Biochemist: The target is a helix-turn-helix protein from Taibaiella chishuiensis: MDITYIREKIKLLRRTKGITQKEMGSRLYMDERSYAKIERGEKKSIDILLLTSIADKLNVDLETLLGKENTAAATQAANTTTTTTGNTDIHSLIEAHQALREEIQQLKDEIKTMISSHQEALRILRHSE

The starting antibody Fv, numbered sequentially along each chain, is: VH: EVQLQQSGAELVKAGASVKLSCPASGLTLAYFYVHWVKQRPEQGLEWIGRIFPRNGNTKFDPKFQGKATITADTSSNTAYLQLSSLTSEDTAVYYCARQNSGTLDYWGQGTTLTVSS VL: DIQMTQSSSSFSVSLGDRVTITCKATEDLFKDLAWYQQKPGSAPRLLISGASTLQTGVPSRFSGSGSGKDYTLSITSLQTEDVATYYCQQSLDVQLTFGGGTKLEIK

A model of the two together, with the target as the first chain:
Amino acid sequence: MDITYIREKIKLLRRTKGITQKEMGSRLYMDERSYAKIERGEKKSIDILLLTSIADKLNVDLETLLGKENTAAATQAANTTTTTTGNTDIHSLIEAHQALREEIQQLKDEIKTMISSHQEALRILRHSE
Amino acid sequence: EVQLQQSGAELVKAGASVKLSCPASGLTLAYFYVHWVKQRPEQGLEWIGRIFPRNGNTKFDPKFQGKATITADTSSNTAYLQLSSLTSEDTAVYYCARQNSGTLDYWGQGTTLTVSS
Amino acid sequence: DIQMTQSSSSFSVSLGDRVTITCKATEDLFKDLAWYQQKPGSAPRLLISGASTLQTGVPSRFSGSGSGKDYTLSITSLQTEDVATYYCQQSLDVQLTFGGGTKLEIK
Repeated sequence: MDITYIREKIKLLRRTKGITQKEMGSRLYMDERSYAKIERGEKKSIDILLLTSIADKLNVDLETLLGKENTAAATQAANTTTTTTGNTDIHSLIEAHQALREEIQQLKDEIKTMISSHQEALRILRHSE
Repeated sequence: EVQLQQSGAELVKAGASVKLSCPASGLTLAYFYVHWVKQRPEQGLEWIGRIFPRNGNTKFDPKFQGKATITADTSSNTAYLQLSSLTSEDTAVYYCARQNSGTLDYWGQGTTLTVSS
Repeated sequence: DIQMTQSSSSFSVSLGDRVTITCKATEDLFKDLAWYQQKPGSAPRLLISGASTLQTGVPSRFSGSGSGKDYTLSITSLQTEDVATYYCQQSLDVQLTFGGGTKLEIK
């Protein structure tokens, strides 16, 4: 993953869509200066969740920021090698991971509800007056 | 072999609803955006929307907001398009397609919907 | 959203011709553009991704080019099976949009 490519792509997409750094910062709930540091490369790495948020606010898929040529090349290499397995889009893998995390959180919430219900039942039995 | 085998032709009365199916074989839909595309007779392609089946997230063209509902069932590996309050403008072929590397590389054969008075 | 325009709705062509189909976008696509072929009675078929990347199984007489807002699909030495409607599609935005289509007809 080429961080320089990603920063340049973000900058170009933002400018093409007529969005100022101030407005972009506002959309991401950060001040303009903090956002500008992202584009200038003052951080050696960018969090994947931040990249996903930036892609969302630019109305593009995450793979657009990561570089579709890399995924297209992998797709073509797989097809050339032979068998058919469809290529798995890196964006699809990231989305699948996020979906799994959401499902885990939902299950955690259901378990907490069940525990709370059990604890209330025990409280009632202890106060058998 | 990858296949999107769409349901067969539908003849439905105006005002009713219809639910079209897009079962997949040879791929796991949970890993791919599935798109729906409309084509009226002798007309071009219109994008309706997409779904990411694993989490159910959808996006729609504004003109189909309130008209179309897109769902998916990962356990049956099937995506669905529901159209409500049907009119003659809904008479068309409806395609499902898989997104891969930013493009639609596999398409179903299409389902023809005819809306009658 | 990004609008796509194919200026010619149809061409009358002869076998062996070189045909060029154009597509304009309202915004820079950064080459996130695809071309599809659709024959009567069939689903569209992806021909080209990324403005110029030819898909597996597509004959080498097809080629794509362009950048910014302007893109072209070229067919050299037109053959009978190339009689179809051709659509461009931008894949930059989440909301996909298609060009209106360009139909090739044999004279």

Structural biologist: All structures here come from modelling, and the binding effects are computed from them, not measured.

Biochemist: What happens with light Leu54 to Gln and light Leu92 to His?

Structural biologist: That candidate underperforms the starting design, our reference, in silico. Light Leu54 has no stable contact, while light Leu92 rests against target Leu13 and Val60. Polar histidine may suit that hydrophobic patch less well, but the candidate cannot be placed reliably, and either mutation could be responsible.

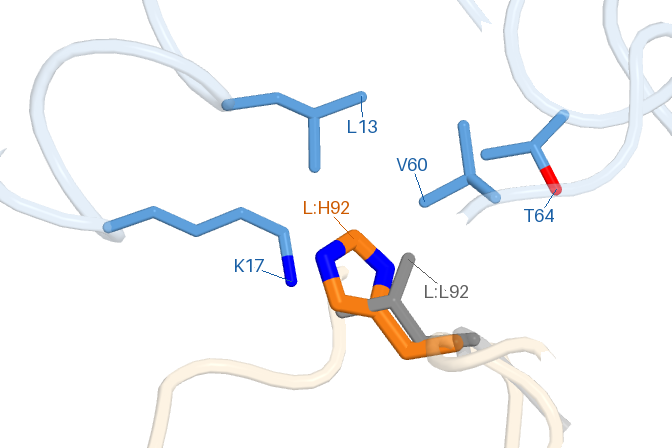
Light Leu92 to His is overlaid on the reference pose near target Leu13 and Val60, with the old side chain gray, the new one orange and target residues blue. In every panel, a dashed line is a polar contact in that particular model; the description keeps to bonds found in a majority of the models.

Biochemist: What about heavy Arg50 to Lys?

Structural biologist: It is predicted to diminish binding. Heavy Arg50 forms a salt bridge with target Asp61. Lysine keeps the charge, so arginine's reach and broad hydrogen-bonding group may matter, although the new pose is too uncertain to confirm that.

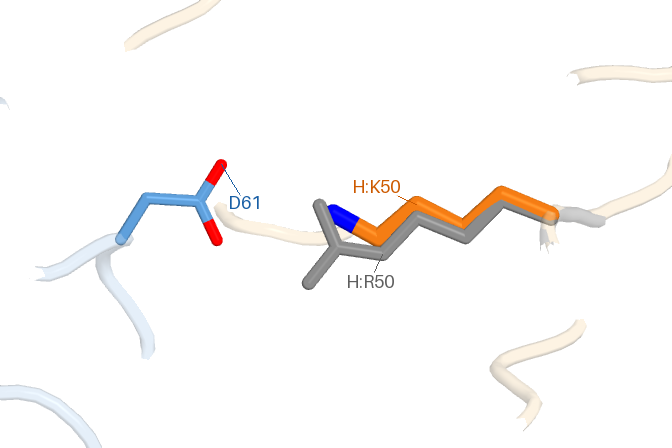
Heavy Arg50 to Lys is overlaid on the reference pose beside target Asp61.

Biochemist: And heavy Gly102 to Ala with light Leu92 to Val?

Structural biologist: The pair underperforms in silico. The backbone of heavy Gly102 hydrogen-bonds to target Glu63, and adding a methyl group might disturb that geometry. The shorter valine might fall short of target Leu13 and Val60. Without a dependable pose, both ideas are conjecture.

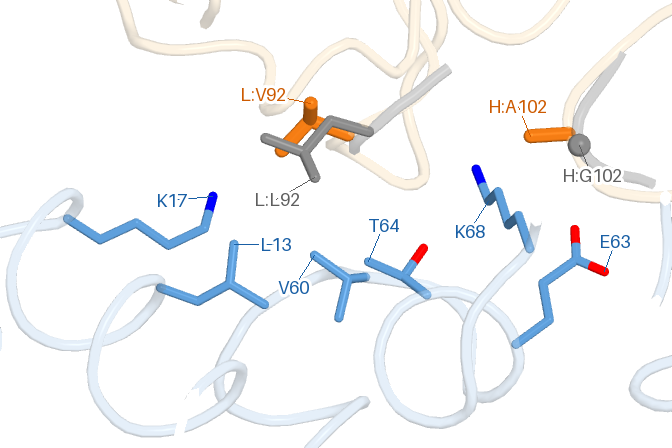
Light Leu92 to Val and heavy Gly102 to Ala are superimposed on the reference pose near target Leu13, Val60 and Glu63.

Biochemist: How do heavy Tyr31 to Leu, Tyr33 to Ser and Asn55 to His fare together?

Structural biologist: Diminished binding is the prediction. In the reference, heavy Tyr31 hydrogen-bonds through its backbone to target Ser92, heavy Tyr33 lies against target His91, and heavy Asn55 grazes target Glu95 and Glu102. Serine probably cannot replace the ring against His91, but the candidate's placement is unresolved and the effects cannot be separated.

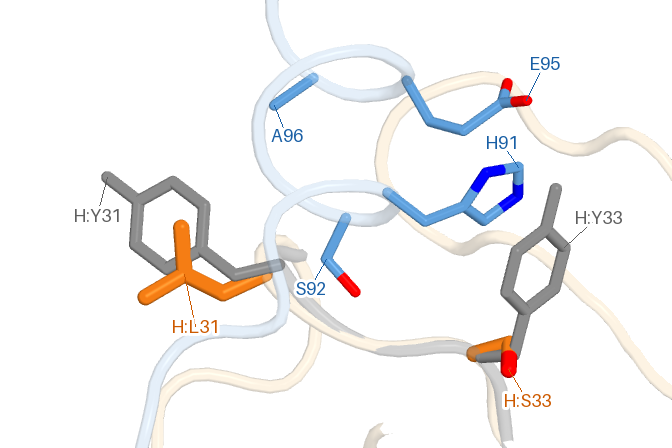
Heavy Tyr31 to Leu and Tyr33 to Ser are overlaid on the reference pose near target His91, Ser92 and Glu95.

Biochemist: Suppose we take heavy Gly102 to Asn, light Asp32 to Arg and light Leu92 to Ile?

Structural biologist: In silico, this candidate underperforms. It reverses the charge of light Asp32, which pairs with target Lys68, and also alters the residues meeting target Glu63, Leu13 and Val60. Repulsion from that lysine is plausible, though no trustworthy pose emerges to show it.

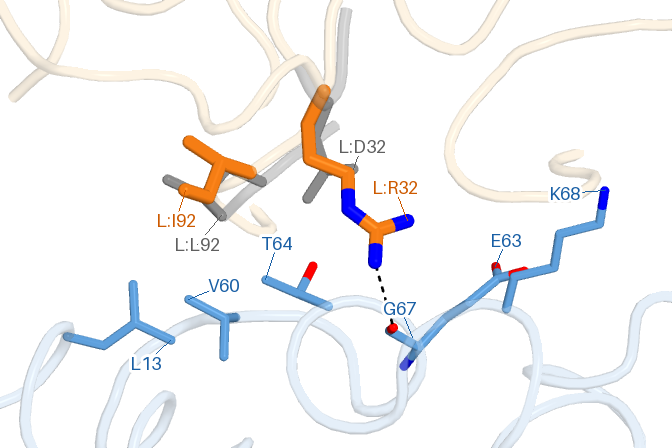
Light Leu92 to Ile and Asp32 to Arg appear with target Leu13, Val60, Thr64 and Lys68.

Biochemist: What of heavy Arg50 to Asp, heavy Ser101 to Asn and light Phe30 to Asn?

Structural biologist: They are predicted to diminish binding, so the start remains the reference. An acid replaces the positive partner of target Asp61, and a small polar group replaces the ring covering target Lys9, Leu12 and Leu13. Either could be costly, whereas heavy Ser101 only skims the target. The new contacts are uncertain.

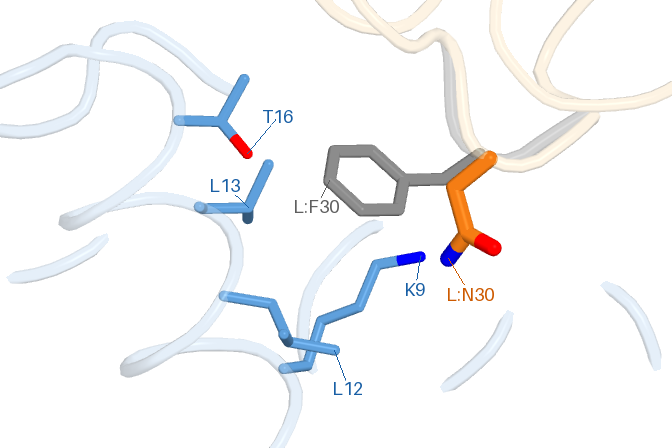
Light Phe30 to Asn is superimposed on the reference pose near target Lys9, Leu12, Leu13 and Thr16.

Biochemist: How about heavy Tyr31 to Gly, heavy Asn55 to Ile and light Asp32 to Tyr?

Structural biologist: This candidate outperforms in silico and becomes the reference. Heavy Ile55 settles against target Glu95 and Ala96, where asparagine made only glancing contact. Light Tyr32 trades the salt bridge with target Lys68 for packing against Thr64. Heavy Gly31 loses the backbone bond to target Ser92 and just brushes Asp89.

The antibody also shifts. Heavy Arg54 gains a salt bridge to target Asp89 and a hydrogen bond to Ser92, heavy Asn57 bonds to target Glu95, and light Phe30 leaves target Lys9. The benefit may come from this wider rearrangement, and no single mutation can take the credit.

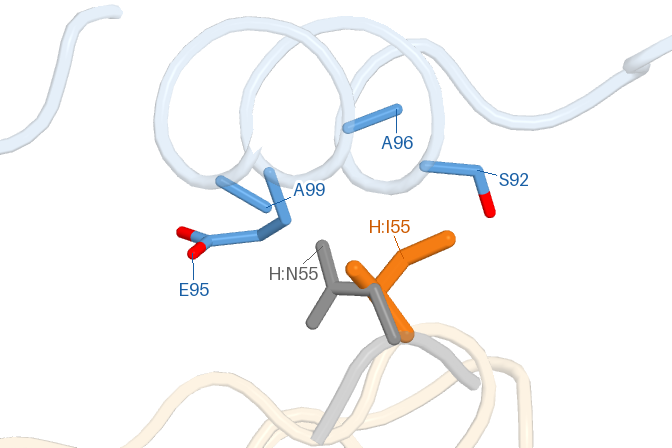
Heavy Asn55 to Ile is shown near target Glu95 and Ala96, with the old binder overlaid on the new pose.

Biochemist: From there, what does heavy Phe52 to Asp do?

Structural biologist: It is predicted to diminish binding. The ring sits against target His91, Ser92 and Glu95, and aspartate instead puts a negative charge near that glutamate. The pose moves, and heavy Asn57 loses its hold on target Glu95. Repulsion and lost packing probably both contribute.

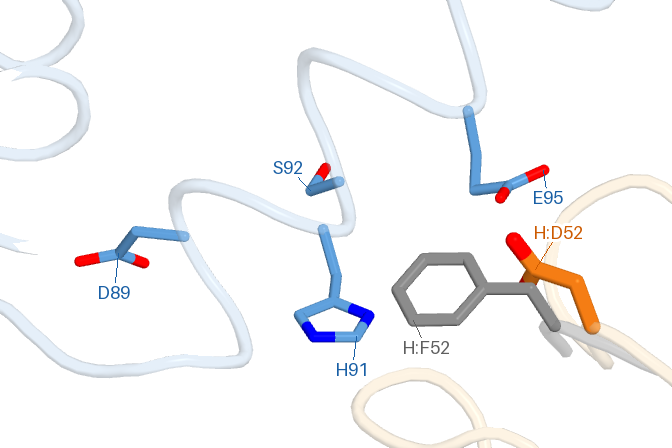
Heavy Phe52 to Asp is shown with target His91, Ser92 and Glu95.

Biochemist: And heavy Gly31 to Thr with heavy Phe52 to Leu?

Structural biologist: Predicted binding is about unchanged, and the reference stays. In a shifted pose, heavy Leu52 hardly reaches target Ile94, and heavy Tyr33 loses target His91 and Glu95. However, heavy Thr31 nestles against all those residues and makes a backbone hydrogen bond to His91, while heavy Arg54 pairs with target Glu95. Gains seem to offset losses.

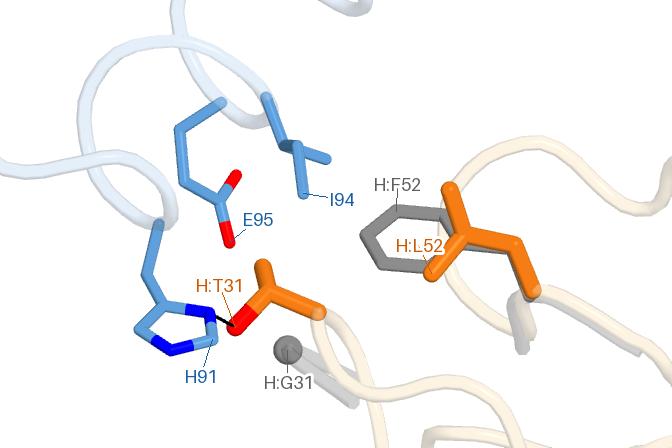
Heavy Gly31 to Thr and Phe52 to Leu appear near target His91, Ile94 and Glu95, with the old binder overlaid on the new pose.

Biochemist: What comes of heavy Asn57 to Lys and light Leu96 to Ala?

Structural biologist: They are predicted to boost binding greatly, and both enter the reference. Heavy Lys57 replaces asparagine's hydrogen bonds to target Glu95 with a salt bridge. Heavy Lys59 switches from target Asp56 to a hydrogen bond with target Asn59, and heavy Tyr33 comes off target His91. Light position 96 has no lasting contact before or after. The new charge pair is an appealing explanation, but an indirect effect of the alanine remains possible.

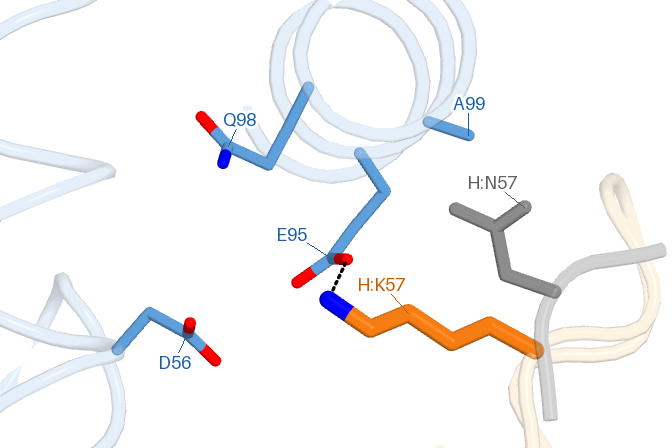
Heavy Asn57 to Lys is shown with target Asp56, Glu95 and Gln98.

Biochemist: What about heavy Arg54 to Leu with light Tyr32 to Leu?

Structural biologist: That combination underperforms in silico. Heavy Arg54 bonds to target Asp89 and Ser92, while light Tyr32 now hydrogen-bonds to target Lys9 and leans on Thr64. The leucines merely graze target Ala96 and Thr64, respectively. Losing both reach and polar groups probably explains the drop.

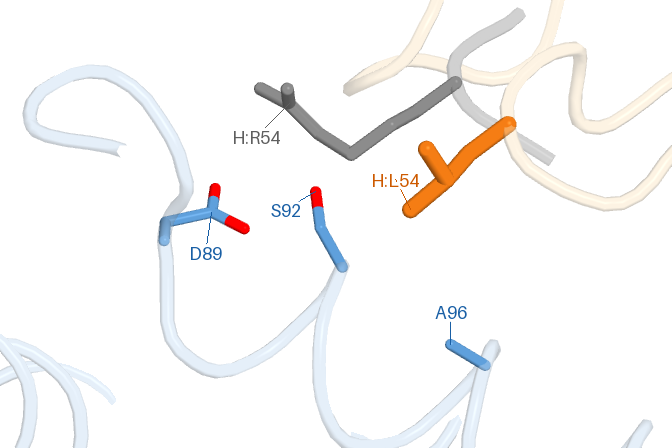
Heavy Arg54 to Leu appears with target Asp89, Ser92 and Ala96.

Biochemist: And heavy Ser101 to Asn on its own?

Structural biologist: It comes out about level in silico and is not kept. Serine has only marginal contact with target Glu63, and asparagine finds no consistent partner. Heavy Tyr33 loses its hydrogen bond to target Glu95 and heavy Phe52 leaves target Ser92, apparently at little cost.

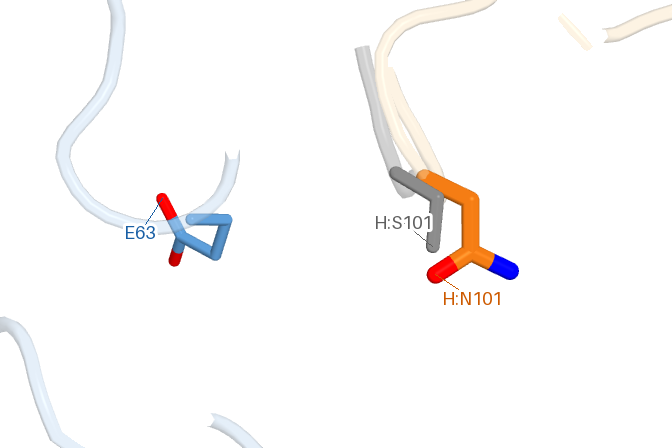
Heavy Ser101 to Asn is shown with target Glu63.

Biochemist: How do heavy Tyr33 to Gly, heavy Arg54 to Glu and light Asp93 to Tyr do?

Structural biologist: They underperform by a wide margin in silico. Glycine removes the tyrosine's packing and hydrogen bond with target Glu95, and glutamate forfeits the arginine's bonds to target Asp89 and Ser92. Light Tyr93 lies against target Lys17 and Val60 but gives up the salt bridge to that lysine. Neighbouring hydrophobic contacts also thin out, and a new bridge from heavy Lys57 to target Asp56 seems insufficient to compensate.

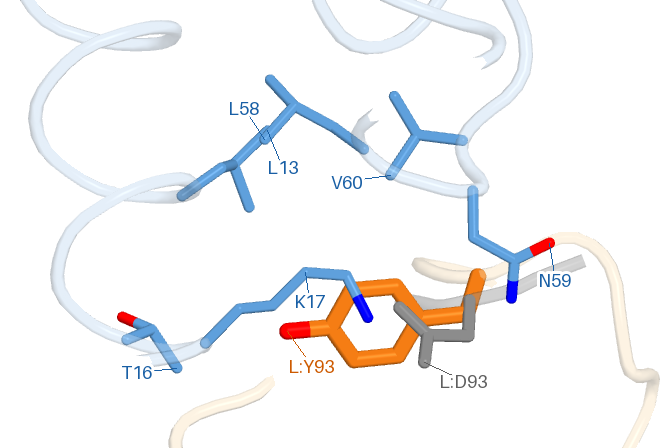
Light Asp93 to Tyr appears with target Lys17, Asn59 and Val60.

Biochemist: What does heavy Gln99 to Tyr give?

Structural biologist: It is predicted to diminish binding sharply. Both residues hydrogen-bond to target Asp61, and tyrosine adds packing there, so the contacts do not explain the result.

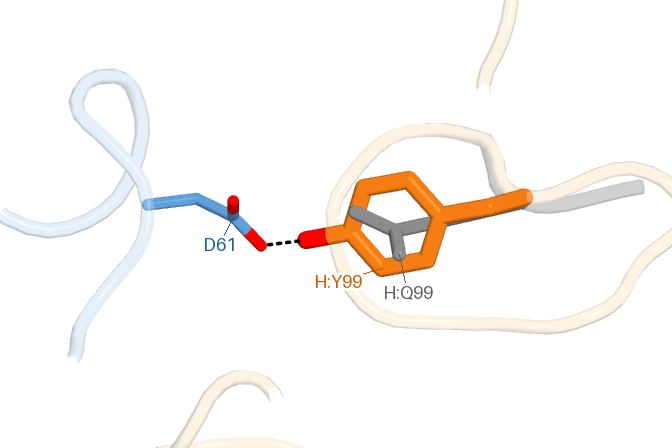
Heavy Gln99 to Tyr is shown beside target Asp61.

Biochemist: And light Phe30 to Leu?

Structural biologist: It outperforms the reference in silico and is carried forward. Leucine keeps the ring's contacts with target Leu12 and Thr16 but drops Leu13. Light Asp28 now meets target Thr16, while light Leu92 leaves target Leu13 and Val60. A smaller hydrophobic residue may fit this helix more comfortably, though the contacts alone do not account for the gain.

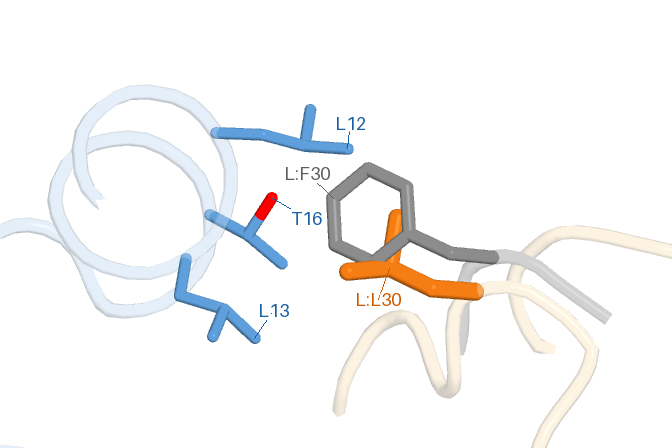
Light Phe30 to Leu appears with target Leu12, Leu13 and Thr16.

Biochemist: Which design is best overall?

Structural biologist: That latest reference, which far outperforms the start in silico: VH: EVQLQQSGAELVKAGASVKLSCPASGLTLAGFYVHWVKQRPEQGLEWIGRIFPRIGKTKFDPKFQGKATITADTSSNTAYLQLSSLTSEDTAVYYCARQNSGTLDYWGQGTTLTVSS VL: DIQMTQSSSSFSVSLGDRVTITCKATEDLLKYLAWYQQKPGSAPRLLISGASTLQTGVPSRFSGSGSGKDYTLSITSLQTEDVATYYCQQSLDVQATFGGGTKLEIK

It carries heavy Tyr31 to Gly, Asn55 to Ile and Asn57 to Lys, plus light Phe30 to Leu, Asp32 to Tyr and Leu96 to Ala. Its interface is predicted with confidence.

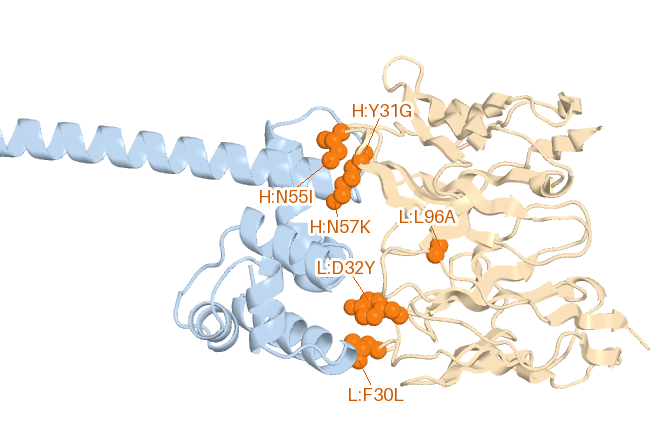
The final complex shows the target pale blue and the binder pale orange, with side chains that differ from the start as orange spheres.

Biochemist: So what does this target want from a binder?

Structural biologist: The predictions favor precise polar partners for the target loop from Asn59 to Asp61. Heavy Arg50 and Gln99 engage target Asp61, while heavy Lys59, light Asp93, light Gln95 and the light Val94 backbone bond to target Asn59.

On the helices, they favor leucine at light 30 against target Leu12 and Thr16, tyrosine at light 32 for target Lys9 and Thr64, and an acid at light 93 for target Lys17. Aromatic rings at heavy 33 and 52 meet target His91, and heavy Arg54 bonds to target Ser92. Heavy Ile55 and Lys57 arrive in improved candidates, but their contacts with target Glu95 do not appear in the final model, so their roles are less certain.

The predictions argue against an acid at heavy 52, lysine at heavy 50 and tyrosine at heavy 99. More tentatively, since those mutations come in combinations, they also discourage replacing heavy Arg54 or shrinking heavy Tyr33.